The target is thymidine kinase.

Target sequence: MAKIYFRYSAMNAGKTTQLLQVKYNYEERGQKVLLLKPAIDNRCGAVKIKSRVGLESDAMIINQDTNLIGLVTDEEVNCILIDEAQFLSKEQVLQICRIVDDYNIPVIAYGLRTDFKGELFPGSEALLSFADSIEELKTICWCGKKATMNTRLVNGKPVYEGEQIQIGGNESYISLCRKHWREGKIRP

Starting minibinder: SLSLLIFQKEMDKFFEELDKKYKEIFKNAGGDENDEELDKIFREMDKTDDEMFDRFEKFMERMEEAA

Nothing here is measured: every structure and every effect on binding comes from a model.

## Round 1

What follows from p.Phe7Arg + p.Asp12Met + p.Asp49Asn? Binder Phe7 packs against target Ile140, Cys141 and Trp142, Asp12 pairs with target Arg52, and Asp49 grazes target Gln18 and Leu137.

Prediction: The variant is inferior by the score, leaving the starting design as the reference. Arg7 and Asn49 hydrogen-bond to the target backbone, but the Phe7 packing and Arg52 salt bridge disappear, probably a poor trade.

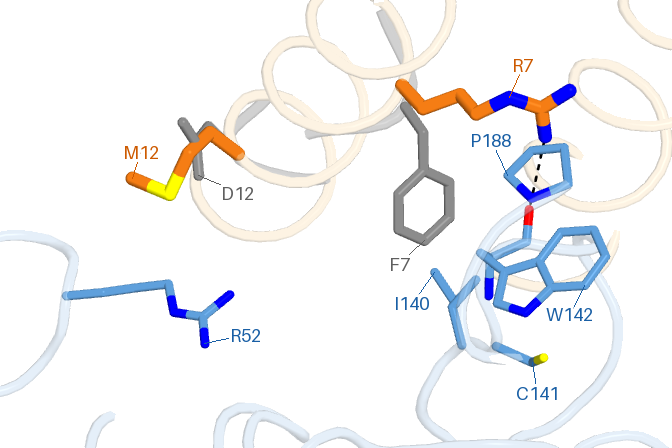
Substitutions p.Phe7Arg + p.Asp12Met near target Arg52, Ile140 and Trp142, with old side chains gray, new ones orange and target residues blue. The close-ups each come from a single predicted structure, whose polar contacts are dashed; a bond that most other predictions lack is treated as absent in the text.

## Round 2

Does p.Ser3Val matter? Binder Ser3, early in helix 1, only brushes target Pro188.

Prediction: Predicted binding is about the same, and Ser3 stays. Valine makes no lasting target contact, which may explain the indifference.

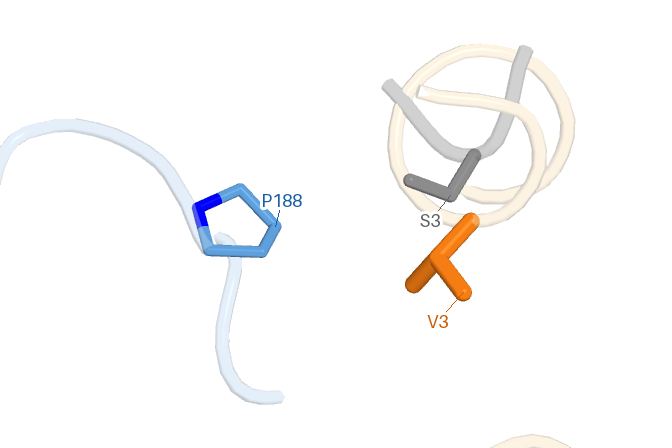
Substitution p.Ser3Val beside target Pro188.

## Round 3

How does p.Tyr22Gly + p.Met45Ser + p.Met60Tyr fare? Binder Tyr22 hydrogen-bonds to target Gln18 and packs against it and Gln21. Met45 also touches Gln18, while Met60 meets target Gly144.

Prediction: The variant is predicted to bind far worse and is dropped. It cannot be placed reliably on the target. Lost packing around Gln18 and a helix-loosening glycine are plausible causes, though neither is tested alone.

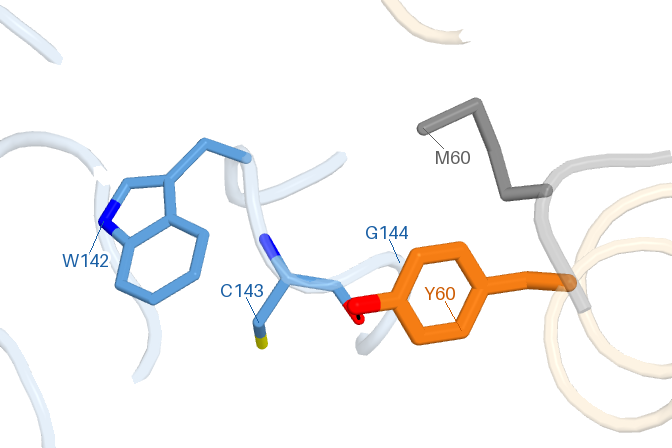
Substitution p.Met60Tyr near target Trp142, Cys143 and Gly144.

## Round 4

What does p.Phe42Glu do? Binder Phe42, in helix 2, rests on target strand residues Tyr5, Arg7 and Ile108.

Prediction: Predicted binding is far weaker, so Phe42 remains. No dependable bound arrangement emerges. Burying a carboxylate against this largely nonpolar patch is probably costly, even with Arg7 nearby.

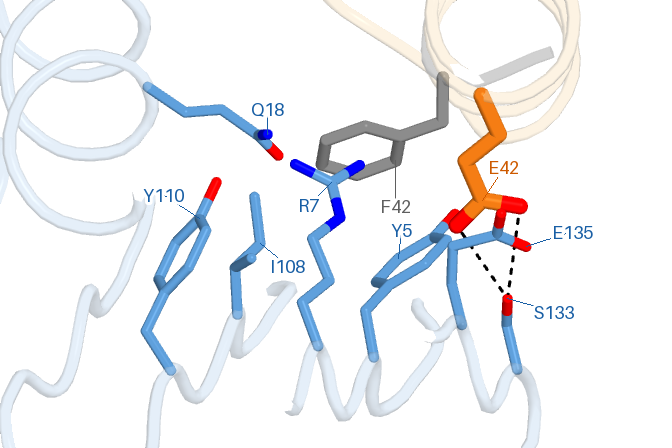
Substitution p.Phe42Glu among target Tyr5, Arg7 and Ile108.

## Round 5

What about p.Glu33His, in the binder's connecting loop? Glu33 forms a salt bridge with target Arg29 and touches Gln31.

Prediction: The variant is level by the score and is not kept. His33 packs against target Tyr26 and Arg29, perhaps offsetting the lost charge pair.

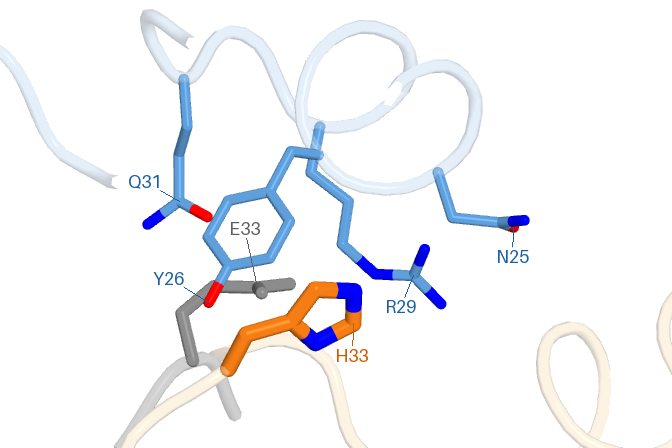
Substitution p.Glu33His near target Tyr26, Arg29 and Gln31.

## Round 6

Does p.Phe53Tyr change anything? Binder Phe53, in helix 2, lies against target Lys138, Ile140 and Lys146.

Prediction: The variant is predicted to bind about equally, and the reference stands. Tyrosine hydrogen-bonds to the target's Lys138 backbone and swaps Lys146 contact for Thr139. Either ring seems adequate.

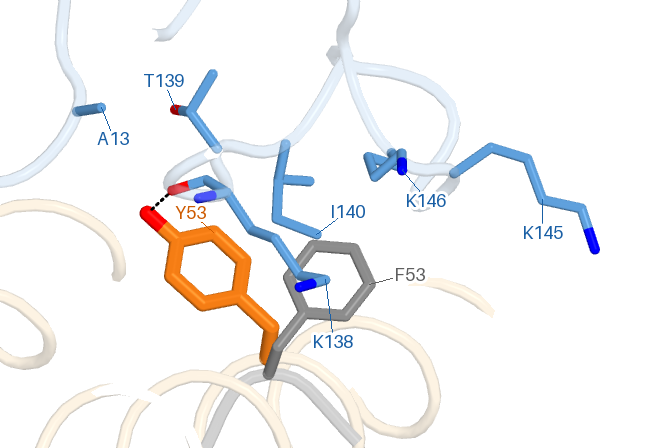
Substitution p.Phe53Tyr beside target Lys138, Thr139, Ile140 and Lys146.

## Round 7

What comes of p.Gly30Asn + p.Asp35Leu + p.Asp39Trp? Binder Gly30 skims target Arg29, and Asp35 hydrogen-bonds to the backbone of target Met1 and Ala2. Asp39 pairs with target Lys3 and hydrogen-bonds to Tyr5.

Prediction: The variant is far inferior by the score and is discarded. Its position on the target is uncertain. Leucine and tryptophan cannot reproduce the aspartates' polar bonds, a likely cost, but the loop substitution could also contribute.

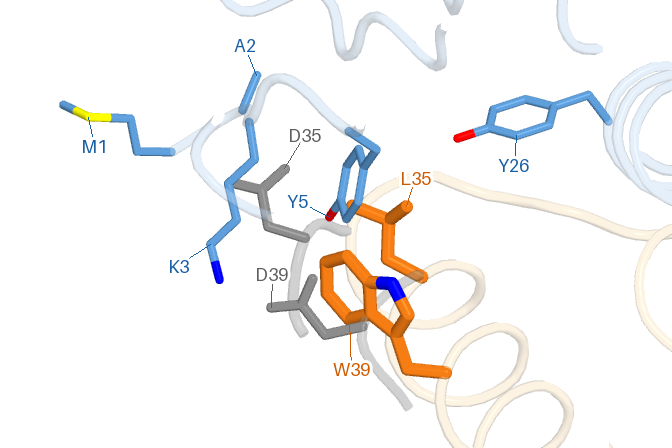
Substitutions p.Asp35Leu + p.Asp39Trp, overlaid on the reference pose, near target Met1, Ala2, Lys3 and Tyr5.

## Round 8

How does p.Glu33Ile compare? Binder Glu33 again starts with its salt bridge to target Arg29 and its contact with Gln31.

Prediction: Predicted binding is far stronger, and this variant becomes the reference. Ile33 packs against target Tyr26 and Arg29 and forms a backbone hydrogen bond with Gln31. Binder Asp32 and Leu38 also gain contacts with target Gln31 and Pro106, respectively. Histidine reaches Tyr26 too without benefit, so isoleucine's branched, nonpolar shape may seat the loop better.

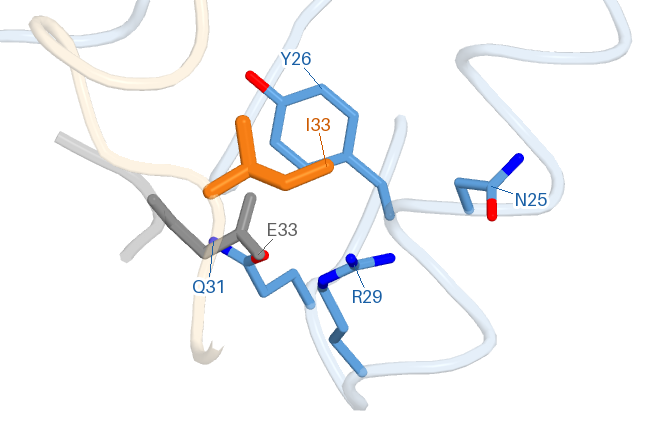
Substitution p.Glu33Ile near target Tyr26, Arg29 and Gln31.

## Round 9

What is the effect of p.Tyr22Asn + p.Ile33Thr + p.Leu38Asn? Binder Tyr22 covers target Thr17, Gln18 and Gln21, Ile33 meets target Tyr26 and Arg29, and Leu38 contacts target Tyr5, Pro106 and Ile108.

Prediction: The variant is predicted to bind far worse and is set aside. Asn22 hardly reaches the target, Thr33 keeps packing but loses the backbone bond, and Asn38 trades its packing for a hydrogen bond to target Tyr26. Together, these polar replacements probably bury too little nonpolar surface.

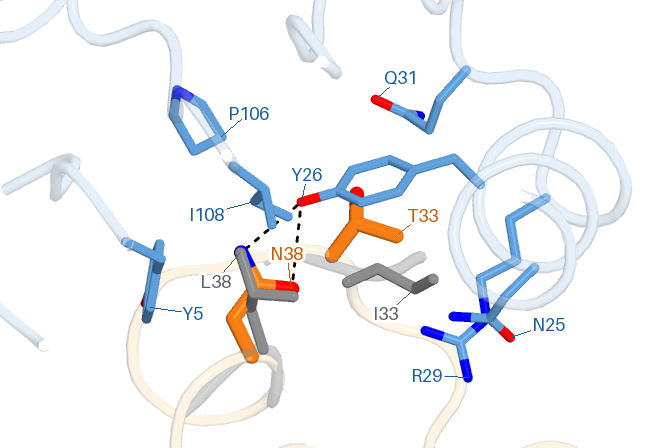
Substitutions p.Ile33Thr + p.Leu38Asn near target Tyr5, Tyr26, Arg29 and Ile108.

## Round 10

Where does p.Phe15His lead? Binder Phe15, in helix 1, packs against target loop residues Met11, Ala13, Gly14 and Arg52.

Prediction: The variant is superior by the score and becomes the reference. His15 touches target Asn12, Ala13 and Arg52 and hydrogen-bonds to the Asn12 backbone. A ring that can also bond to backbone atoms seems to suit this loop.

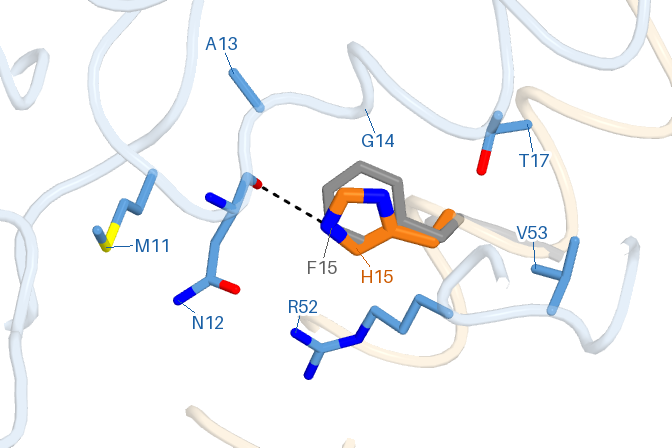
Substitution p.Phe15His beside target Asn12, Ala13 and Arg52.

## Round 11

Does p.Asp46Gln make a difference? Binder Asp46, in helix 2, pairs with target Arg7 but sits near the like charge of Glu135.

Prediction: Predicted binding is essentially unchanged, so Asp46 stays. Gln46 simply packs against Glu135. Removing both an attraction and a repulsion may cancel out.

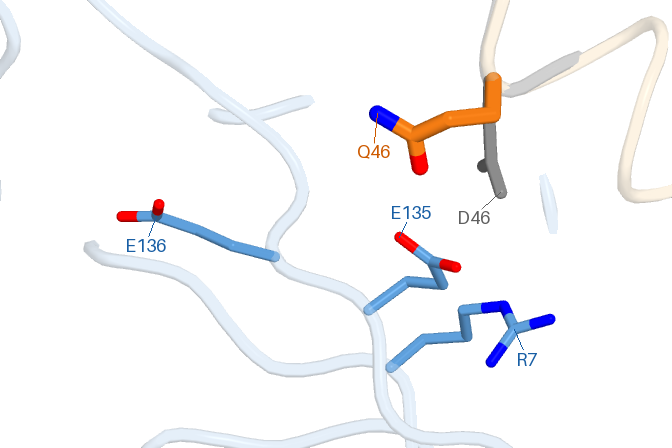
Substitution p.Asp46Gln near target Arg7 and Glu135.

## Round 12

What results from p.Ser3Val + p.Asp19Asn + p.Asp49His? Binder Ser3 brushes target Pro188, and Asp49 grazes target Gln18 and Leu137. Asp19 touches target Thr17 and Val53 and hydrogen-bonds to Gln21.

Prediction: The variant is predicted to bind better, and all three substitutions enter the reference. Val3 packs against Pro188, and Asn19 retains the aspartate's contacts. His49 packs against target Leu137 and Lys138 and hydrogen-bonds to the Ala13 and Lys138 backbones. Bridging two target loops could explain the gain, but His49 is never tested alone.

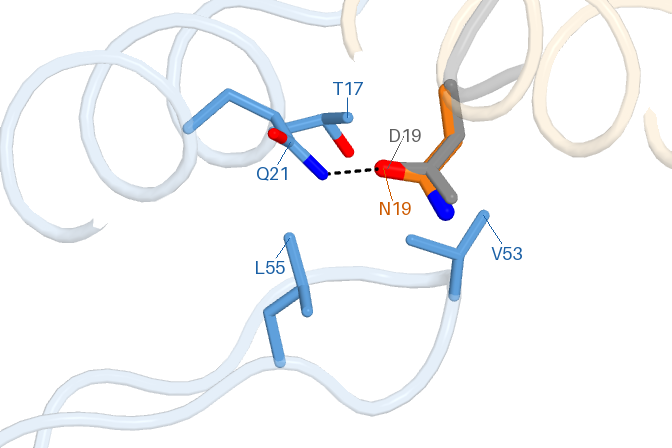
Substitution p.Asp19Asn near target Thr17, Gln21 and Val53.

## Round 13

How does the binder respond to p.Tyr22Arg + p.Leu38Ile + p.Asp46Asn? Its Tyr22 hydrogen-bonds to target Gln18, Leu38 contacts target Tyr5, Pro106 and Ile108, and Asp46 pairs with target Arg7.

Prediction: Predicted binding is weaker, and the reference holds. Arg22 bonds to target Gln21 instead, Ile38 exchanges Pro106 and Ile108 for target Tyr26, and Asn46 hydrogen-bonds to target Arg7 and Glu135. Binder Asp12 also loses its salt bridge to target Arg52. The new bonds apparently fail to cover these losses.

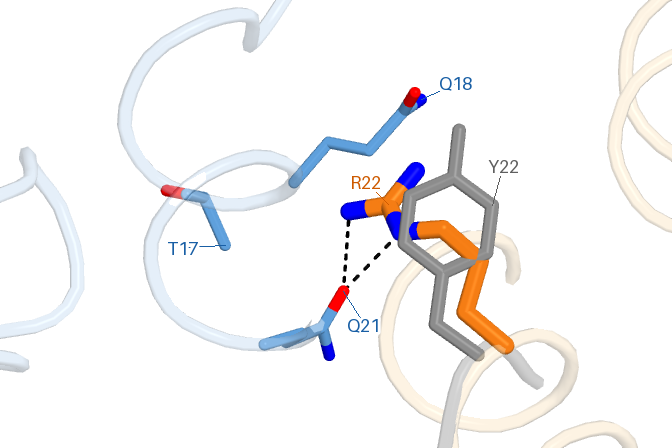
Substitution p.Tyr22Arg beside target Thr17, Gln18 and Gln21.

## Round 14

What happens with p.Leu38Ile + p.Asp39Arg + p.Asp46Glu? Binder Leu38 sits on target Tyr5, Pro106 and Ile108, while Asp39 and Asp46 pair with target Lys3 and Arg7, respectively.

Prediction: The variant is inferior by the score and is not adopted. Ile38 keeps only Ile108, and Arg39 puts positive charge beside Lys3, while Glu46 preserves its salt bridge. Repulsion and reduced packing may both contribute.

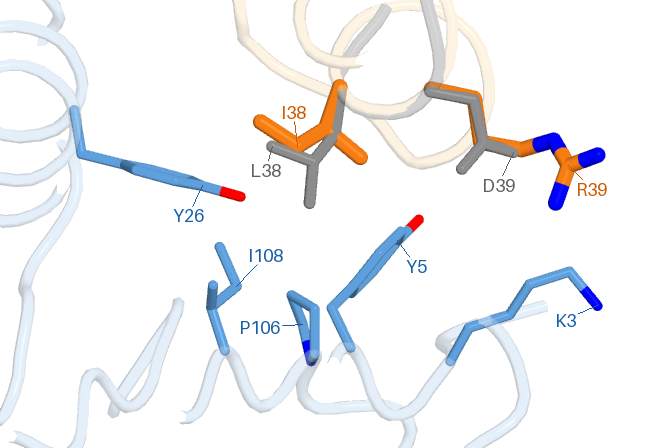
Substitutions p.Leu38Ile + p.Asp39Arg near target Lys3, Tyr5, Pro106 and Ile108.

## Round 15

What does p.Asp39Glu bring? Binder Asp39, in helix 2, forms a salt bridge with target Lys3 and a hydrogen bond with Tyr5.

Prediction: The variant is predicted to bind about as well, and Asp39 remains. Glutamate keeps both bonds, suggesting that either acid fits.

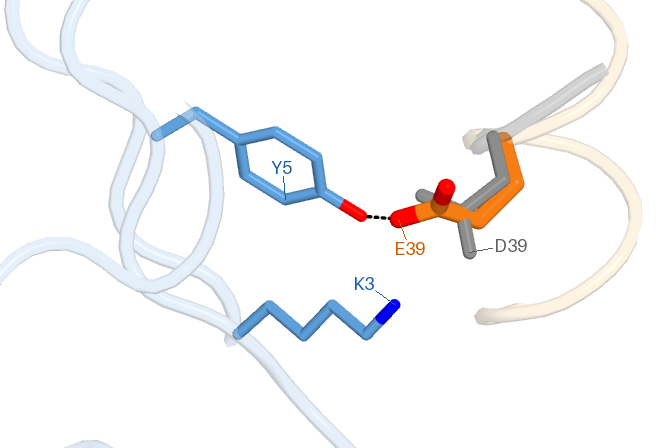
Substitution p.Asp39Glu beside target Lys3 and Tyr5.

## What does this target want from a binder?

The best design is the round 12 variant, carrying p.Ser3Val + p.Phe15His + p.Asp19Asn + p.Glu33Ile + p.Asp49His. Its predicted binding is far stronger than the starting design's.

Final sequence: SLVLLIFQKEMDKFHEELNKKYKEIFKNAGGDINDEELDKIFREMDKTHDEMFDRFEKFMERMEEAA

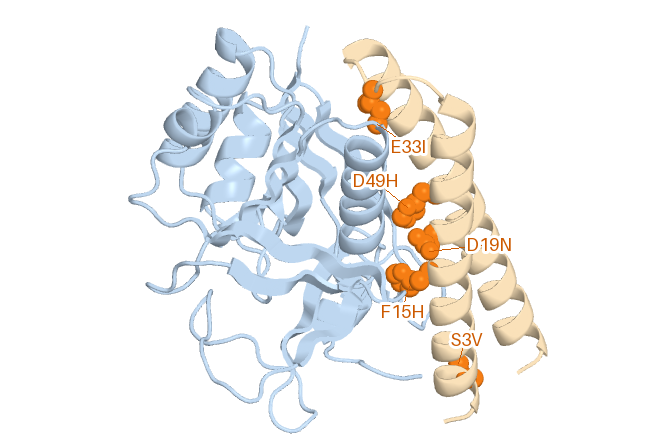
The final complex, with the target pale blue, the binder pale orange and side chains that differ from the start as orange spheres.

The predictions favor nonpolar packing by binder Ile33 against target Tyr26 and Arg29, and by Phe42 on the target's strands. They also favor binder His15, which bonds to a target loop backbone. Either acid serves at binder position 39, facing target Lys3, and either phenylalanine or tyrosine at 53. Position 46 tolerates glutamine.

Combined substitutions give less certain support for binder Phe7 near target Ile140, Asp12 opposite Arg52, Tyr22 over Gln18, Asp35 at the target's N-terminus, Leu38 beside Ile108, and His49 at Lys138.

The predictions argue against glutamate at binder position 42 and, more tentatively, against small polar replacements at 22, 33 and 38 or positive charge facing target Lys3.